# Editing a minibinder against a hemerythrin domain-containing protein

The target is a hemerythrin domain-containing protein from a Candidatus Woesearchaeota archaeon, and the sequence used here may be just one domain of it.

Target sequence: MDLIQQLKQEHIEILRLFEGMDLRLLKETIITHLELENNLLYPALAKCKEKEPKELSLKFSKEMIGISKKTLVFFGKYEKINVLKLRKDVEFNKGLAERIMEIKKRFAIEESILFPAYEKYVRG

Starting 77-residue minibinder: MKEKKERLLELLFEYMDEMPAIFVFLLLNMIKGVEEEDDDGDDNKEEIKEIAEEFFSFYKELKKKFKKEIEEEVENL

A model of the two together, with the target as the first chain:
């Protein structure tokens, strides 16, 4: 499975995992996904001779740092709390909804802009 | 009392039509959590209504926020 296909599959799995309320598995899955992007996707774009993929790599990796921080802080706050208590906690569910929306937005932009740039400039 | 329960269900179904499935799932989980914590059943209705109204209001504001952010991000590409 090539890198873009793998990243797209991970997007689907991450969004599905939000429904399972297994916050530890969700956190670990997101961390692994981000490591794949940071170790393979962004460096490959940054090494291109063309200006466009370099600029995309810099912009998206910088934005991802902020998104990652917010997401990890959220999971750190709630991942050790009893799920029955979390289920009805309005502030937890508002925070989770915000994380879901931000992650869905990011994945859509990656699939529309970043992944096609990888296929065009890295894969050829 | 059944009429009040049916009116609550009608309101929730109207809000479900506006929200993506994952957010409906979160709302239903909160309602289920309230019901499981209190075995009385009847004492929960006002709490469930307050949670549903608060969560729908929050969702509407969140949708506006991210719609605006998406428009700005696309414009800057």

The site is mostly helical. The target's nonpolar Val90, Ala97, Met101 and Ile109 lie among its charged Arg87, Lys88, Lys94, Glu98 and Lys105, and the binder meets them with two helices. All structures here, like all gains, losses and ties, are computed estimates rather than measurements.

Each round edits the baseline, meaning the best binder so far. Edited residues always belong to the binder.

## Round 1

Q: What verdict would you give Phe58 to Arg with Phe66 to His?

A: Unfavourable; predicted binding falls sharply. In the baseline's second helix, Phe58 rests against target Lys94, and Phe66 against target Met101, Glu102 and Lys105. The variant cannot be placed reliably on the target. Losing nonpolar surface and bringing a positive charge near lysine are both plausible causes.

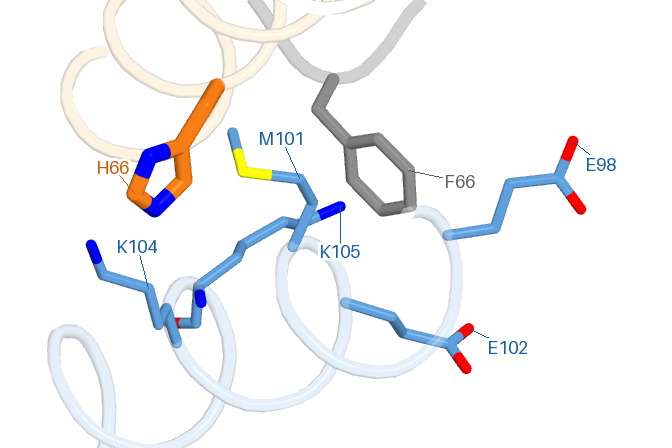
Phe66 to His, with the old side chain gray, the new one orange, and target residues including Met101, Glu102 and Lys105 blue. Throughout, dashed lines are the polar contacts of just the one model drawn; the discussion ignores those that don't recur across predictions.

## Round 2

Q: Do Phe23 to Gln and Leu62 to Tyr leave binding better or worse than the baseline's?

A: Far worse, by prediction, with no dependable bound arrangement. Phe23 in the first helix and Leu62 in the second both cover target Ala97 and Met101, and Leu62 also meets target Glu98. This largely nonpolar patch may be a poor home for an amide, or too tight for tyrosine.

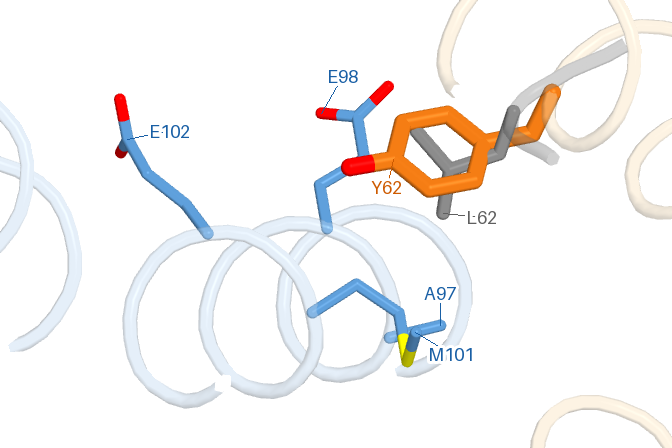
Leu62 to Tyr beside target Ala97, Glu98 and Met101.

## Round 3

Q: Is binding diminished with Leu26 to Ala and Glu37 to Asn?

A: Yes, predicted binding is greatly diminished, and the binder's placement becomes uncertain. In the first helix, Leu26 touches target Ala97, while Glu37 forms a salt bridge, a pairing of opposite charges, with target Lys88. Alanine may leave a gap, and neutral asparagine cannot supply the charge.

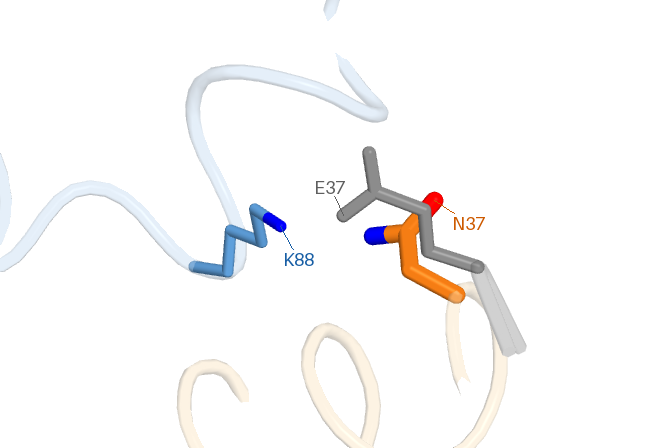
Glu37 to Asn beside target Lys88.

## Round 4

Q: Can Gly33 to Leu with Glu69 to Arg be regarded as beneficial?

A: No, the pair is predicted to be highly detrimental, and no convincing complex emerges. Gly33 in the first helix only grazes target Arg87 and Lys88, so leucine may crowd them. In the second helix, Glu69 pairs with target Lys105, which arginine would tend to repel.

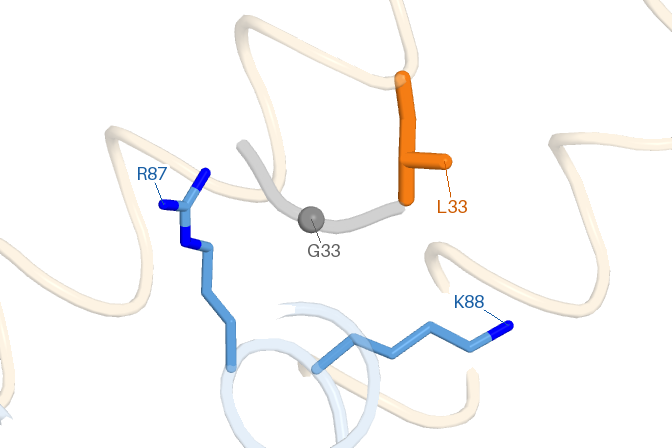
Gly33 to Leu, overlaid on the baseline's pose, near target Arg87 and Lys88.

## Round 5

Q: Are Glu37 to Asp and Glu54 to Lys bad news for binding?

A: Yes, bad news: predicted binding weakens. Asp37 keeps the salt bridge to target Lys88 but no longer lies against that residue. Glu54, in the second helix, touches target Val90 and pairs with target Lys94, whereas Lys54 finds no lasting partner. That loss may outweigh any relief of repulsion from target Glu91.

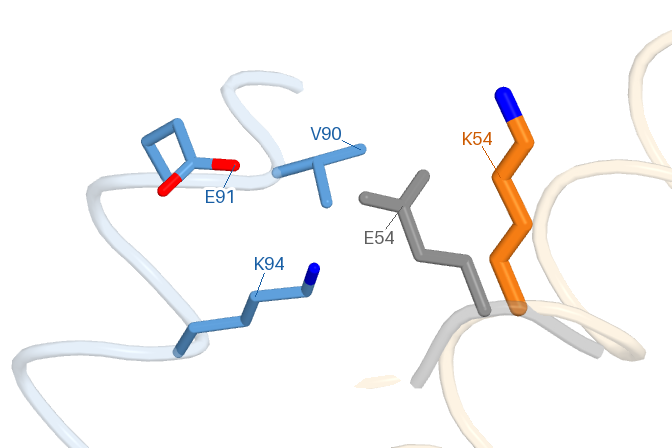
Glu54 to Lys near target Val90, Glu91 and Lys94.

## Round 6

Q: Do Phe56 to Tyr and Leu77 to Phe leave affinity intact?

A: Predicted affinity actually increases, and both edits enter the baseline. Position 56, in the second helix, makes no persistent target contact either way. At the binder's tail, Phe77 keeps leucine's contact with target Ile113 and also reaches target Leu56. The larger nonpolar surface may help, though neither edit is tested alone.

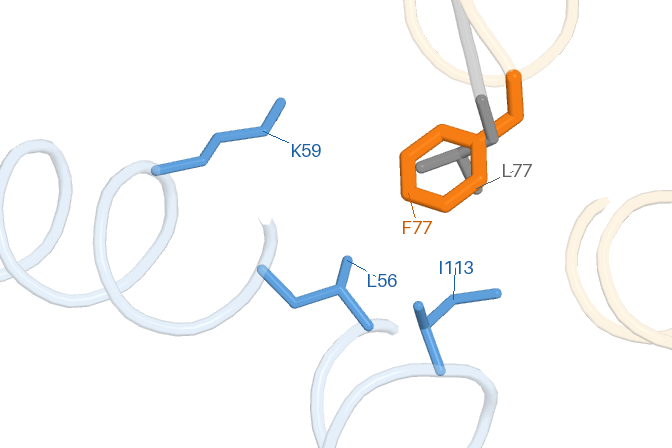
Leu77 to Phe beside target Leu56, Lys59 and Ile113.

## Round 7

Q: What is your verdict on Glu18 to Arg with Phe58 to Tyr?

A: Unfavourable; computed binding drops steeply, leaving no trustworthy picture of the complex. Glu18 in the first helix forms a salt bridge with target Lys104, so arginine probably turns attraction into repulsion. Tyrosine adds only a hydroxyl to the ring against target Lys94, but its share of the loss is unknown.

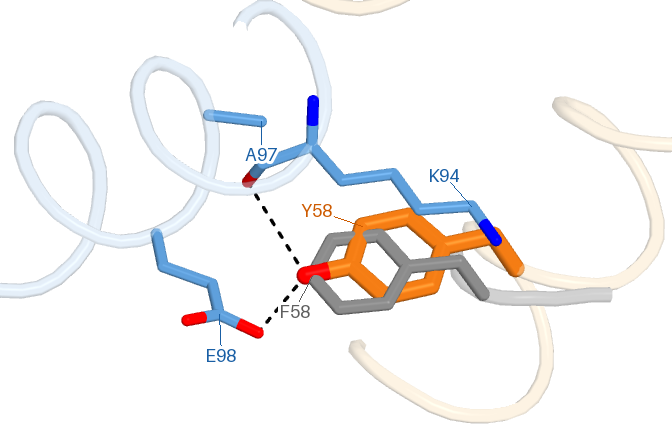
Phe58 to Tyr near target Lys94, Ala97 and Glu98.

## Round 8

Q: Is binding better or worse after Phe58 to Met and Glu73 to Asp?

A: Much worse in the prediction, which finds no reliable fit. Methionine removes the flat ring lying on target Lys94. Glu73, late in the second helix, pairs with target Lys59 and touches target Ile109, and the shorter aspartate may not reach them. Conservative-looking edits can still be costly.

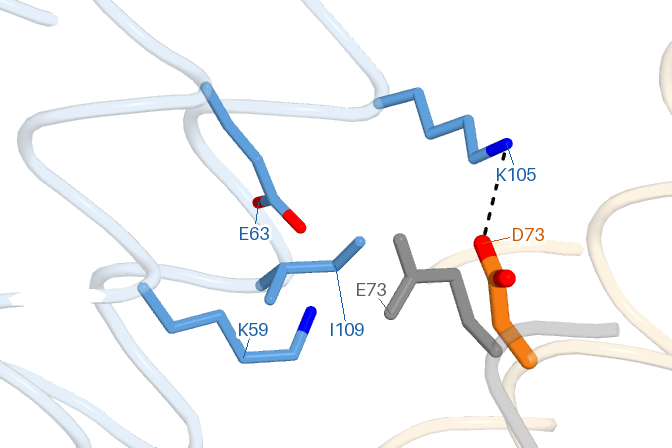
Glu73 to Asp near target Lys59, Glu63 and Ile109.

## Round 9

Q: Is binding diminished in the variant carrying Tyr15 to Ser and Met19 to Asn?

A: Yes, modelled binding is severely diminished, and the bound arrangement is unresolved. Both original first-helix residues cover target Met101. Tyr15 also hydrogen-bonds to its backbone and lies against target Lys104 and Lys105. Small polar replacements probably leave this surface poorly covered.

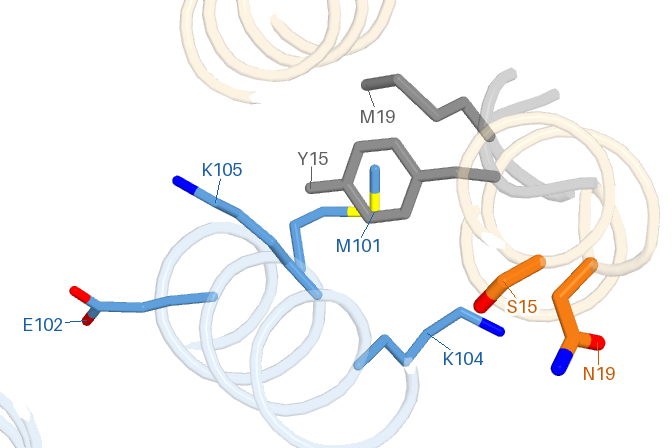
Tyr15 to Ser and Met19 to Asn near target Met101, Lys104 and Lys105.

## Round 10

Q: Can Tyr15 to Arg with Glu37 to Leu be called beneficial for engaging the target?

A: No, it is predicted to be detrimental. Arg15 keeps none of tyrosine's contacts, perhaps because target Lys104 and Lys105 repel it. Leu37 nestles against target Leu84 and Lys88, but gives up the salt bridge to the latter.

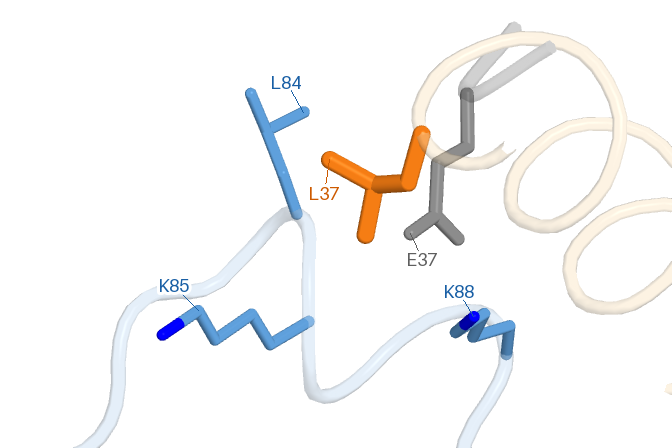
Glu37 to Leu beside target Leu84, Lys85 and Lys88.

## Round 11

Q: May I ask whether Tyr15 to Ile and Leu26 to Tyr are bad news?

A: No, good news: predicted binding improves, and both edits are carried forward. Ile15 touches target Lys104 but loses the hydrogen bond to target Met101. Tyr26 retains target Ala97, adds target Leu96 and hydrogen-bonds to the backbone of target Phe18. Its longer reach may more than repay the contacts lost at position 15.

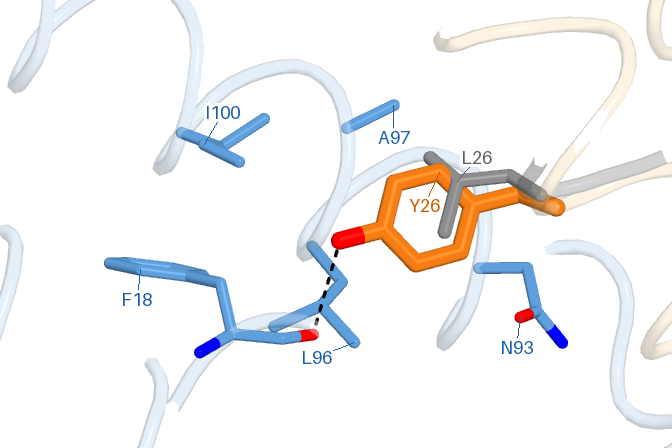
Leu26 to Tyr among target Phe18, Leu96 and Ala97.

## Round 12

Q: Does affinity stay intact with Asn29 to Val and Gly33 to Tyr?

A: No, predicted affinity drops heavily, and the binder has no clear seat. Valine's side chain cannot replace the hydrogen bond from Asn29, in the first helix, to target Asn93. Tyrosine at 33, like leucine earlier, may be too bulky beside target Arg87 and Lys88.

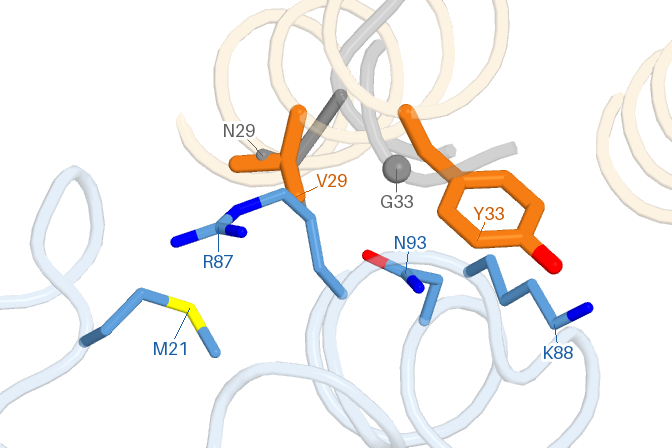
Asn29 to Val and Gly33 to Tyr, overlaid on the baseline's pose, near target Arg87, Lys88 and Asn93.

## Round 13

Q: What verdict would you give Glu36 to Pro with Phe55 to Leu?

A: Unfavourable; expected binding goes far down. Pro36 loses the salt bridge to target Arg87 and may disturb the first helix. In the second, Leu55 keeps target Asn93 but lets go of target Lys94. The binder's Tyr26 and Met30 also lose target Ala97 and Val90, respectively, suggesting a wider shift that new contacts elsewhere do not offset.

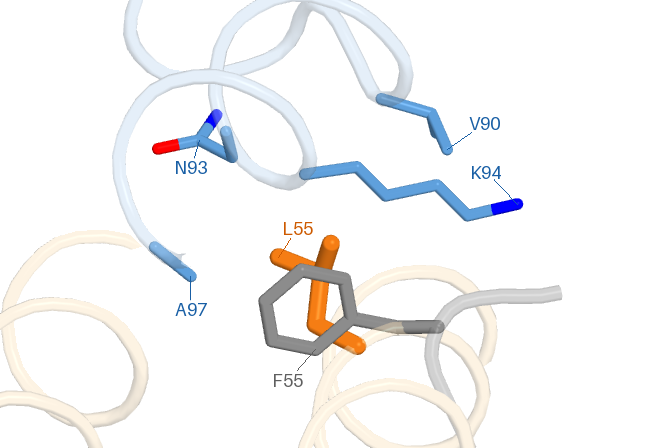
Phe55 to Leu near target Val90, Asn93 and Lys94.

## Round 14

Q: Do Leu12 to Phe and Val34 to Pro leave binding better or worse?

A: Far worse, as modelled, with no credible docked structure. Leu12 fits against target Lys105 and Ile109, where a ring may be too large. Val34 touches target Lys88, and proline, lacking a backbone amide hydrogen, could distort the first helix there.

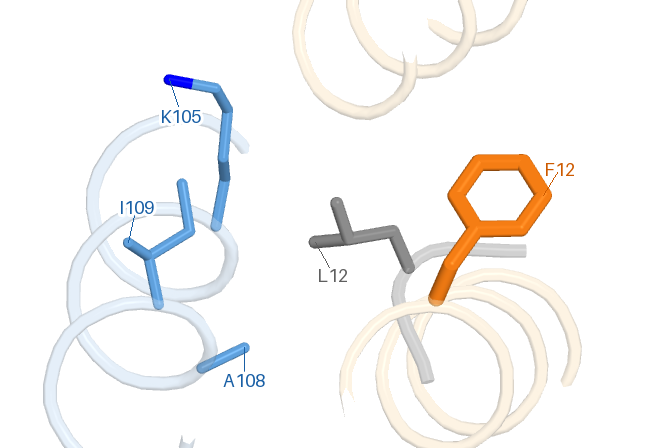
Leu12 to Phe beside target Lys105, Ala108 and Ile109.

## Round 15

Q: Is binding diminished by Lys4 to Asn and Leu62 to Gln?

A: No, predicted binding is enhanced, and both edits join the baseline. In the opening loop, Asn4 brushes target Ser112, where lysine has no stable contact. Gln62 touches target Glu98 more lightly than leucine does. These local changes hardly explain the gain. It may come from resettling of the first helix, whose Arg7, Leu8 and Ile15 now meet target Ser112, Ala108 and Met101, respectively.

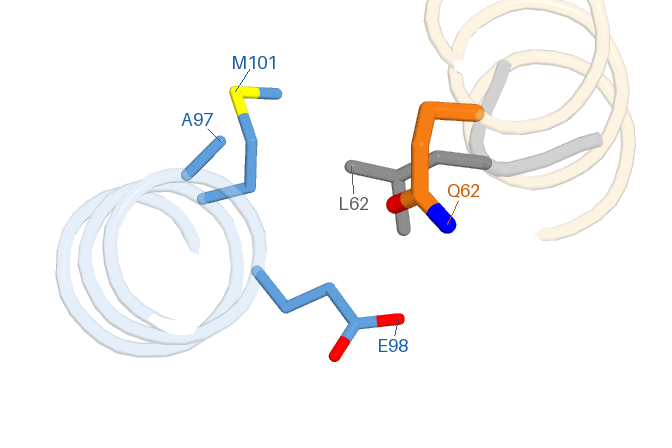
Leu62 to Gln near target Ala97, Glu98 and Met101.

## Round 16

Q: Can Glu3 to Trp with Glu36 to Trp be regarded as beneficial?

A: No, the computed effect is detrimental. Trp3 gives a previously unengaged loop position a contact with target Ile113, but Trp36 forfeits the salt bridge to target Arg87 and finds no replacement. The first-helix contacts gained in round 15 also disappear, which may add to the cost.

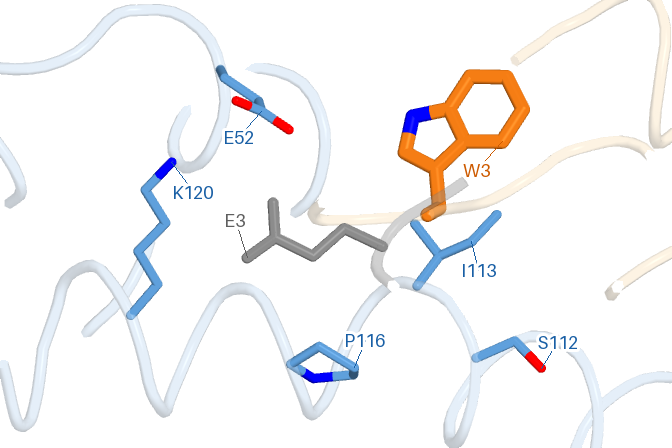
Glu3 to Trp near target Ser112, Ile113 and Pro116.

## Round 17

Q: Would Met30 to Pro and Gly33 to Ala be bad news?

A: Neither good nor bad: predicted binding is about equal, so the baseline stays. Although proline often disrupts helices, Pro30 retains methionine's contacts with target Lys88, Val90 and Asn93. Ala33 settles against target Lys88, suggesting there is room for a methyl group.

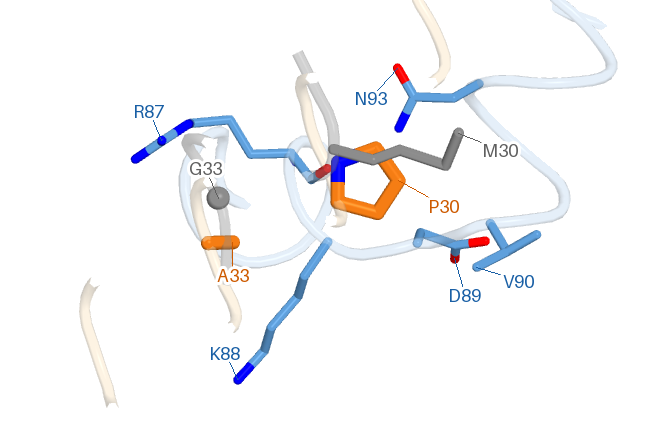
Met30 to Pro and Gly33 to Ala beside target Lys88, Val90 and Asn93.

## Round 18

Q: Do Leu11 to Val and Tyr26 to Val leave affinity intact?

A: Yes, predicted affinity is essentially intact, though the edits are not kept. In the first helix, Val11 retains target Ala108 and adds target Ile109. Val26 loses target Leu96 and the hydrogen bond to target Phe18, touching target Asn93 and Ala97. That bond therefore seems dispensable, at least alongside Val11.

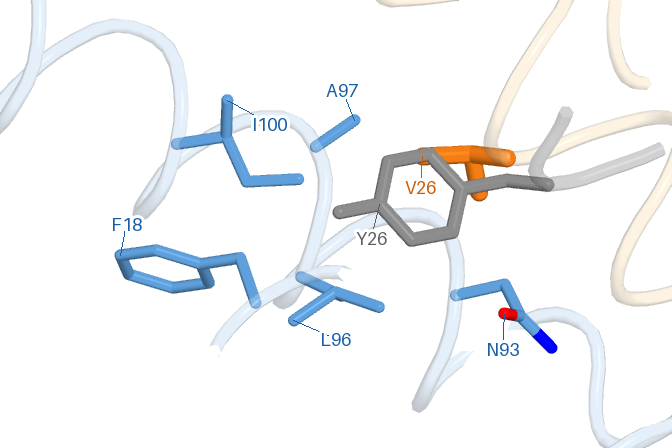
Tyr26 to Val among target Phe18, Asn93, Leu96 and Ala97.

## Round 19

Q: What is your verdict on Met1 to Ser with Gln62 to Lys?

A: Neutral; predicted binding is about flat, and the baseline stands. Neither residue at position 1 holds a target contact. Lys62 turns a glancing touch with target Glu98 into close contact and a salt bridge, but the attraction may only repay the cost of shedding water.

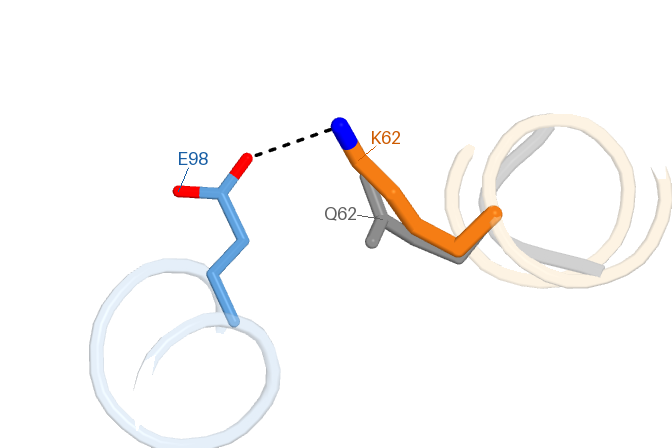
Gln62 to Lys beside target Glu98.

## What this target wants from a binder

The best design is the one from round 15, predicted to bind far better than the start. It carries Lys4 to Asn, Tyr15 to Ile, Leu26 to Tyr, Phe56 to Tyr, Leu62 to Gln and Leu77 to Phe.

Final sequence: MKENKERLLELLFEIMDEMPAIFVFYLLNMIKGVEEEDDDGDDNKEEIKEIAEEFYSFYKEQKKKFKKEIEEEVENF

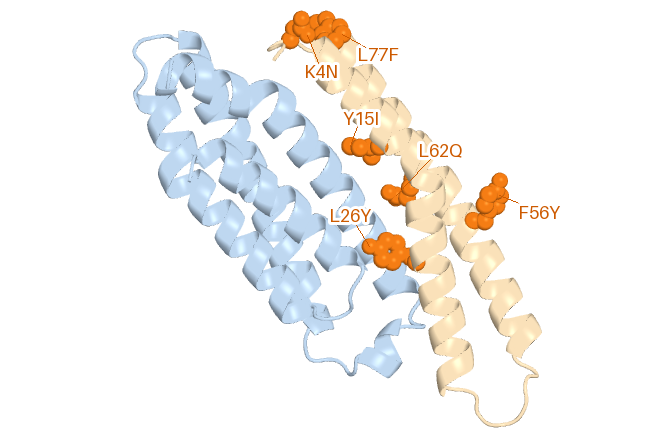
The whole final complex, with the target pale blue, the binder pale orange and side chains that differ from the start as orange spheres.

Because the edits come in pairs, preferences at single positions are inferences. The predictions favour a largely nonpolar face on the first helix. The binder's Leu8, Leu11 and Leu12 cover target Lys105, Ala108 and Ile109, while its Ile15, Met19, Ile22, Phe23 and Tyr26 cover target Leu96, Ala97, Met101 and Lys104. On the second helix, they favour keeping Phe55, Phe58 and Phe66 against target Lys94, Met101 and Lys105, whose long side chains offer nonpolar surface.

Around this core, the predictions favour binder glutamates at 18, 36, 37, 54 and 69, facing target Lys104, Arg87, Lys88, Lys94 and Lys105, respectively. They also favour a hydrogen-bonding side chain at binder position 29 and a small residue at 33. Position 62 accepts glutamine or lysine, and valine at 26 and proline at 30 are tolerated in the pairs tried.

The changes to avoid, by these predictions, are removing or reversing those negative charges, replacing the core phenylalanines, putting small polar residues over target Met101, and adding bulk at binder position 33.